Interviewer: The target is cobyric acid synthase from Gammaproteobacteria: MKFRYLGPGETFSACDLIILPGSKSVRADLAWLRAQGWEQAILRHLRYGGKLIGLCGGFQMLGGSIHDPFGLEGEPGNSAGLGLLAIATTLARHKQLRNVTGRLALDEAPVSGYEIHTGVTSGEALERPAVHLDDRIEGALSADGQILGTYLHGLFESAPACNALLRWAGLREPQTPDYHQIRDANIDRLADAVAAHLDLAAIGRILAMDWPRR

The starting minibinder is: GLEIIVSDDDDQGFRIAILVSEALVDPSSGTPAGRLVSRIRRSGTATLPEFRELIPLIENELDERRR

In silico complex, binder last:
Amino acid sequence: MKFRYLGPGETFSACDLIILPGSKSVRADLAWLRAQGWEQAILRHLRYGGKLIGLCGGFQMLGGSIHDPFGLEGEPGNSAGLGLLAIATTLARHKQLRNVTGRLALDEAPVSGYEIHTGVTSGEALERPAVHLDDRIEGALSADGQILGTYLHGLFESAPACNALLRWAGLREPQTPDYHQIRDANIDRLADAVAAHLDLAAIGRILAMDWPRR
Amino acid sequence: GLEIIVSDDDDQGFRIAILVSEALVDPSSGTPAGRLVSRIRRSGTATLPEFRELIPLIENELDERRR
């Protein structure tokens, strides 16, 4: 793999996968990311069918809003998120460290890792999880299947999960026809997931109760 | 931030952008993530195992600094 360290004011090339691995100061790093023009680069990347992963603070950035009423990361206040997932996060000092196991929603690849929270995340995008943990669902996968967000740490440590995520992002293996099958299965799952989220009962509750056009 | 280009031995290059605070991955830092970045910079390439190691090292730095 070729490697480049990007300094301030530099931009990344067109890519297959963007990872937002987290932040100690989510609202400040999001503002900095925007000042670099990288929000527009992310939006362009998604328009061209690129994949995006947000981890922990990076997951929080993917939402509609980030709230810090107690000023845990600076001045109290709210920030607009990237608006890519229908979630909102309120920052909190509460941490939950727990070893967990489960499977990726993408393709049932086994996962293991740690679940760590620095806020409470809510919203309708959580109805389409990124991971099926042994005891519950976790994270979000966007309706078009391009965007994955999670609080689960260690996804990339496990070779099965890492390989599944990279294949989802378009990494080819010359000796495996499974790449086409995985992609086609993900498209079919996206169509099924969109149909499930277009379930009139779930959509009707959200549209009637929580949409800001009131 | 970091740009990592994953190649499978030809021109089909697979590109990953990791958008992270420079302080977490600064090559001159004493952190485990910074030391890995420094090693990758000297070799000019990253292996797939090194990529799989880098994300957890960044995650661990974030967890320690939150406490």

None of these binders has been made or tested, so structures and binding effects alike are predictions.

Does the R15H design hold on to the target more tightly?

Designer: Seemingly not; its predicted grip stays similar. On the binder's second strand, histidine keeps arginine's backbone hydrogen bonds to target D16 and L17 and adds a bond to A14. The backbone probably matters most here. R15 stays.

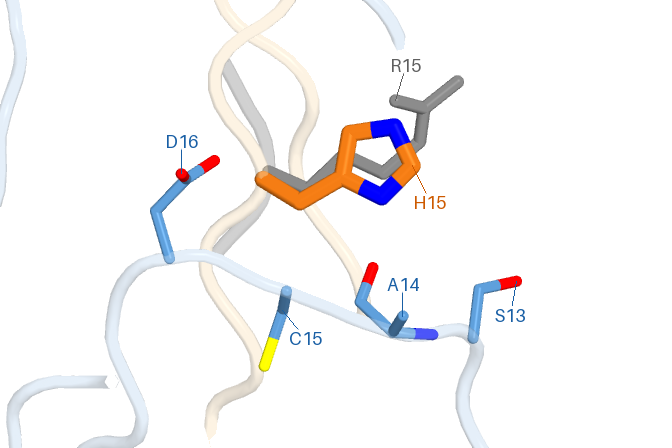
R15H near target S13, A14, C15 and D16, with the old side chain gray, the new one orange and target residues blue. Here and below, any dashes link polar atoms that lie close in one sampled model; the discussion ignores those that don't recur across predictions.

Interviewer: Is S7I likely to make the binder stickier?

Designer: Yes, likely stickier, and it becomes the running best. Serine, on the first strand, only grazes target M1, whereas isoleucine packs against it, a natural hydrophobic pairing. The pose also shifts: binder L2 leaves target F3 and Y5 for D29, W32 and L33, which may supply part of the gain.

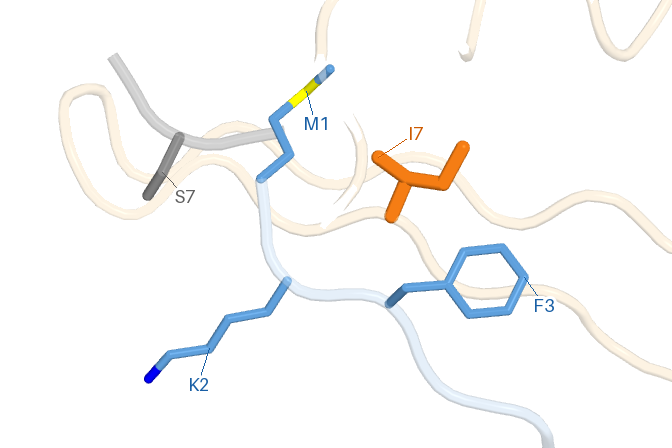
S7I near target M1, K2 and F3, with the old binder laid onto the new pose.

Interviewer: Summarise the binding consequence of I4V.

Designer: Predicted binding is essentially unaltered. The smaller valine loses this first-strand position's packing and backbone bond with target L6 but still reaches F12 and W38, which may be enough. We keep I4.

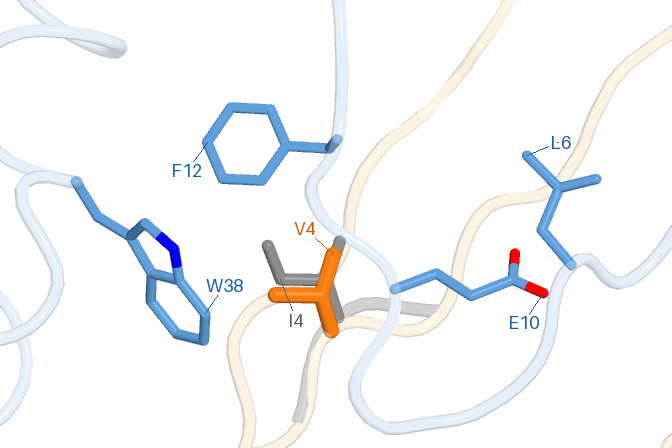
I4V near target L6, F12 and W38.

Interviewer: Is R15P an improvement over the running best?

Designer: No, it's a predicted step backward. Some backbone pairing survives, but hydrogen bonding to target D16 is reduced and the bond to S13 disappears. Unlike arginine and histidine, proline has no backbone NH to donate, which probably makes it a poor fit for this strand.

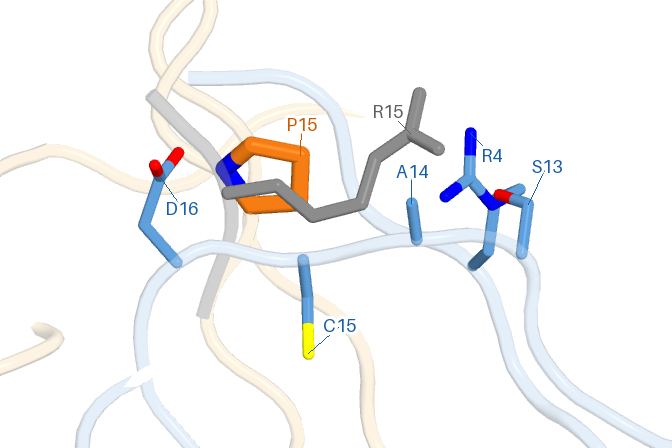
R15P near target R4, S13, C15 and D16.

Interviewer: Does L48N tighten the binder's hold?

Designer: Seemingly not; its predicted grip loosens sharply. Leucine, in the second helix, packs against target M1. With asparagine, the binder has no reliable pose, so its contacts can't be read. A polar group may disrupt hydrophobic packing at the interface or within the binder.

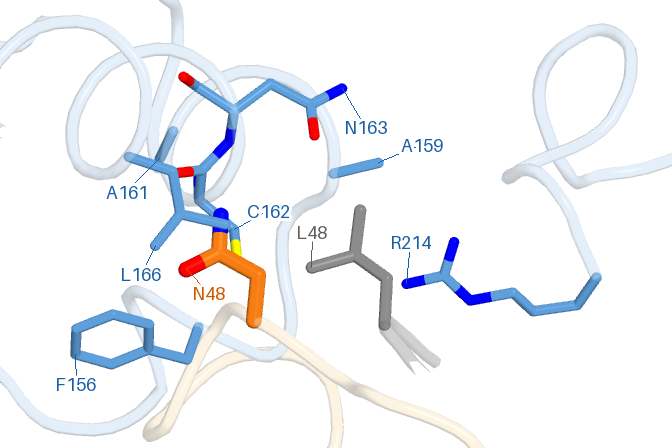
L48N laid onto the earlier design's pose, near target F156, C162 and L166.

Interviewer: Would I7W/F14I make it stickier?

Designer: No, likely less sticky. Tryptophan still meets target M1, and isoleucine on the second strand keeps phenylalanine's partners, including target L166 and L171. But the pose shifts, and binder V6 loses its packing against target R4 and L6. The changed shapes may unsettle the strands, though neither edit can be blamed separately.

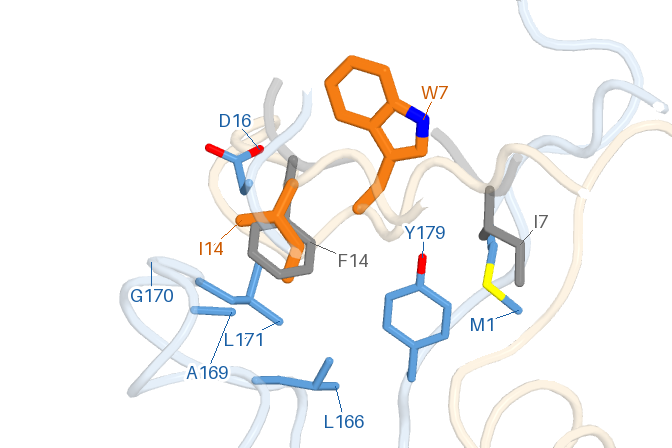
I7W/F14I near target M1, D16, L166 and L171.

Interviewer: What does I18V/D63F do to binding?

Designer: It leaves predicted binding about the same, so neither edit is kept. Valine on the second strand still touches target I19 and P21. In the second helix, phenylalanine gives up aspartate's hydrogen bond to target Y114 and spreads its packing beyond I116 to C56, H94, T118 and H153. The gains and losses may cancel.

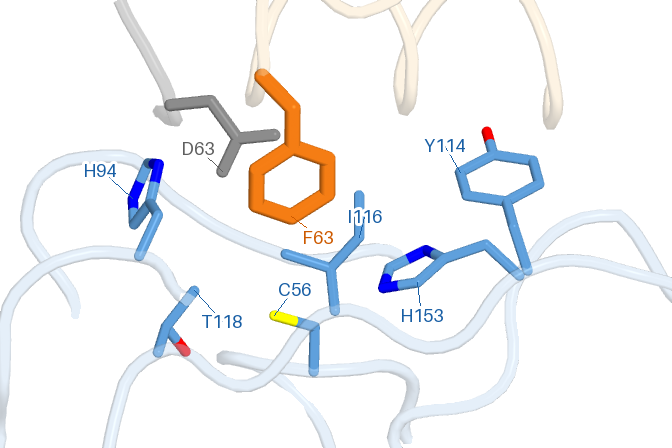
D63F near target H94, Y114, I116, T118 and H153.

Interviewer: Does I16W improve on the running best?

Designer: No, it's a large predicted step backward. Isoleucine on the second strand sits against target L17 and I19. Tryptophan also reaches M1 and L166, but binder Q12 loses its hold on target R172. The bulky ring probably crowds a snug site, so touching more doesn't mean fitting better.

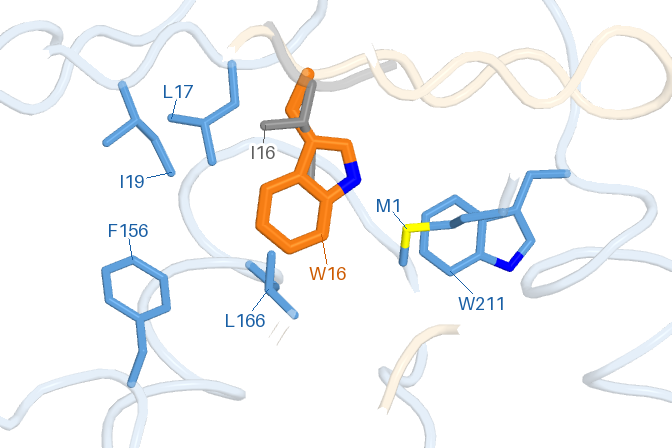
I16W near target M1, L17, I19 and L166.

Interviewer: Does the P56F design hold on more tightly?

Designer: Seemingly yes; the predicted gain makes it the running best. Proline touches target F156 and E157, and phenylalanine only E157, while binder R52 gains a hydrogen bond to target F156's backbone. Removing a proline from within the second helix may let that helix sit better.

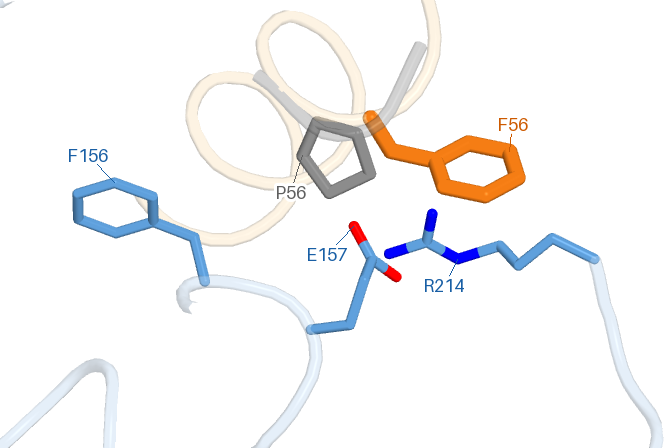
P56F near target F156, E157 and R214.

Interviewer: Is L2Y/E59D likely to be stickier?

Designer: No, likely less sticky. On the first strand, tyrosine loses leucine's packing against target W38 and the backbone's hydrogen bond to W32. In the second helix, the shorter aspartate bonds to target H153 instead of G154's backbone. Either change could be responsible.

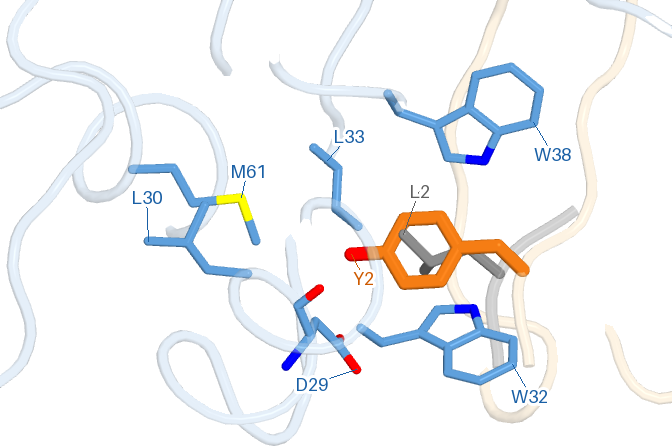
L2Y near target D29, W32, L33 and W38.

Interviewer: Sum up the effect of V25I.

Designer: Reduced binding is predicted. Valine, in a binder loop, only brushes target Y5, while the longer isoleucine packs against it. That looks helpful, so the contacts don't explain the loss.

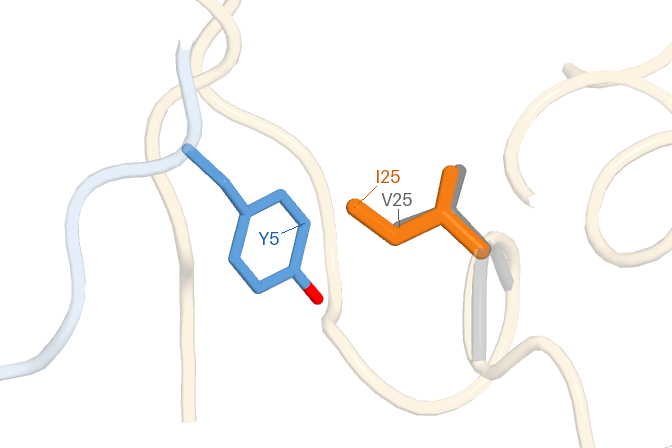
V25I near target Y5, with the old binder laid onto the new pose.

Interviewer: Is I7D an improvement?

Designer: No, the prediction is a step backward. Aspartate hardly reaches target M1, and the pose shifts, with binder L2 returning to target F3 and Y5. That resembles the starting arrangement with serine, suggesting that isoleucine's hydrophobic contact helps hold the strand in its favored position.

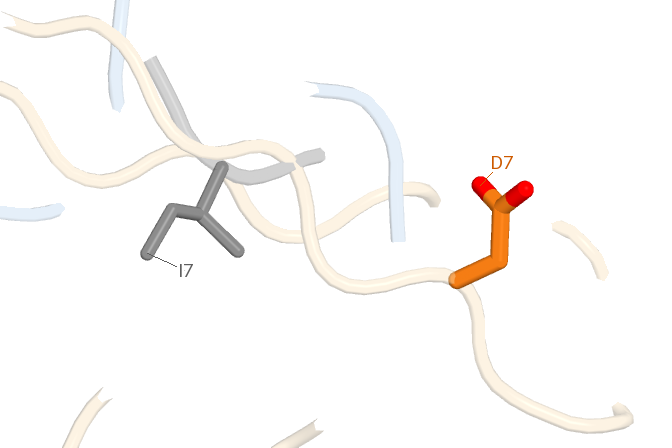
I7D, with the old binder laid onto the new pose and no target residue close enough to draw.

Interviewer: Does F51M give a tighter hold?

Designer: Seemingly not; the modelled grip loosens. Phenylalanine in the second helix contacts both target I19 and F156, and methionine keeps only F156. A rigid ring probably fills this hydrophobic space better than a flexible chain.

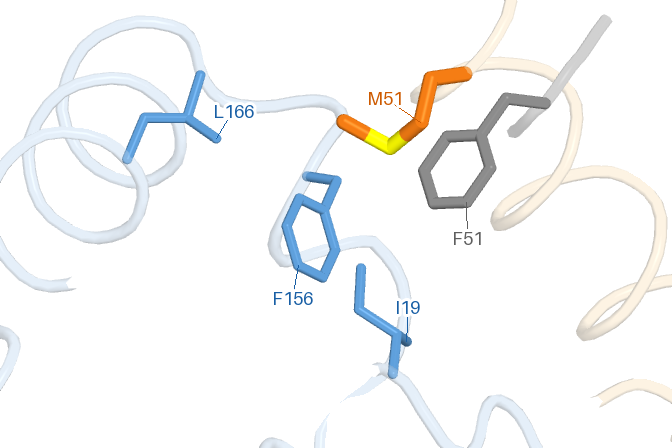
F51M near target I19, F156 and L166.

Interviewer: Is I40L/E50D likely to make the binder stickier?

Designer: Yes, likely stickier, and both edits join the running best. Leucine in the first helix packs against target F3, as isoleucine does. Position 50, in the second helix, has no lasting target contact with either acid. Binder N60 gains a hydrogen bond to target Y114, but other contacts are lost, so the cause is unclear and neither edit gets sole credit.

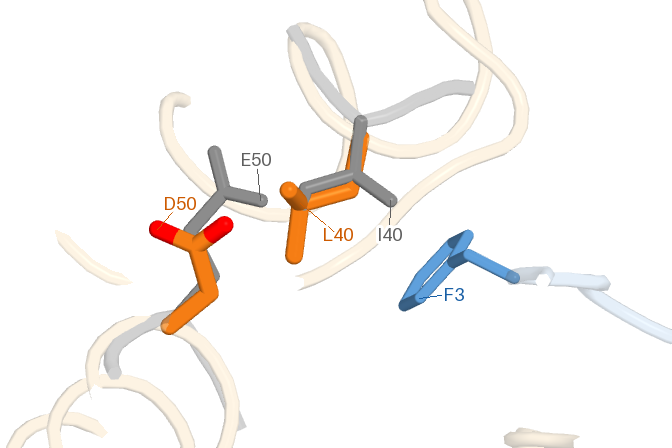
I40L/E50D, with target F3 drawn.

Interviewer: What is the binding consequence of F14K/A17V?

Designer: Predicted binding is about unaltered, so the running best stands. Both positions lie on the second strand. Lysine trades phenylalanine's packing against target L166 and A169 for a salt bridge with D16. Valine keeps the backbone pairing and the contact with target F12, and adds C15. These changes may offset each other.

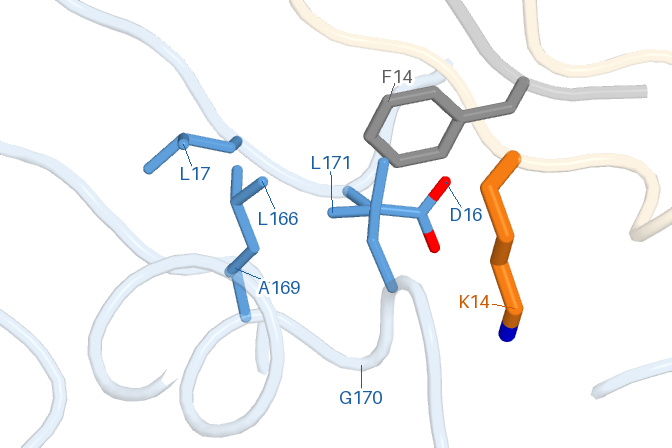
F14K near target D16, L166, A169 and L171.

Interviewer: Which design comes out best overall?

Designer: The one carrying S7I/I40L/E50D/P56F, which has a confidently modelled interface and is predicted to bind far better than the start: GLEIIVIDDDDQGFRIAILVSEALVDPSSGTPAGRLVSRLRRSGTATLPDFRELIFLIENELDERRR

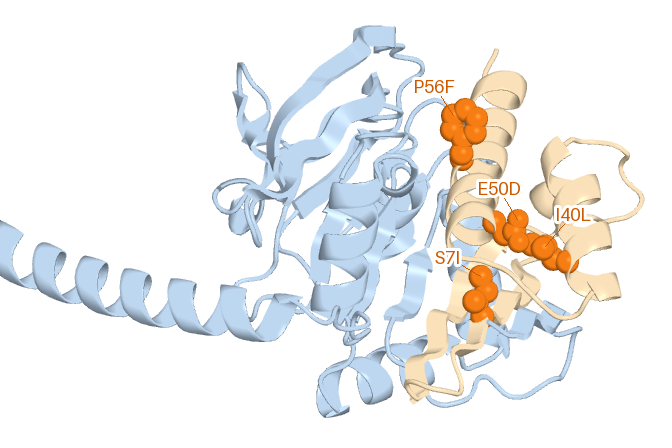
The final complex, with the target pale blue, the binder pale orange and side chains that differ from the start as orange spheres.

Interviewer: What does this target want from a binder?

Designer: The predictions favor binder strands that pair backbone to backbone with the target's, one along K2, R4 and L6, the other along D16, L17 and I19. Hydrophobic side chains of the right size support that pairing: binder I7 against target M1, I16 against L17 and I19, and probably L2 against W32 and W38.

In the binder's second helix, they favor leucine at 48, an aromatic ring at 51 between target I19 and F156, and phenylalanine over proline at 56. Binder E59 and D63 supply hydrogen bonds to target G154 and Y114, though neither is edited alone. Binder positions 4 and 15 tolerate valine and histidine, respectively.

The predictions discourage small polar residues at binder 7, asparagine at 48, proline at 15, tryptophan at 16 and isoleucine at 25. Added contacts seem to help only when the surrounding fit holds.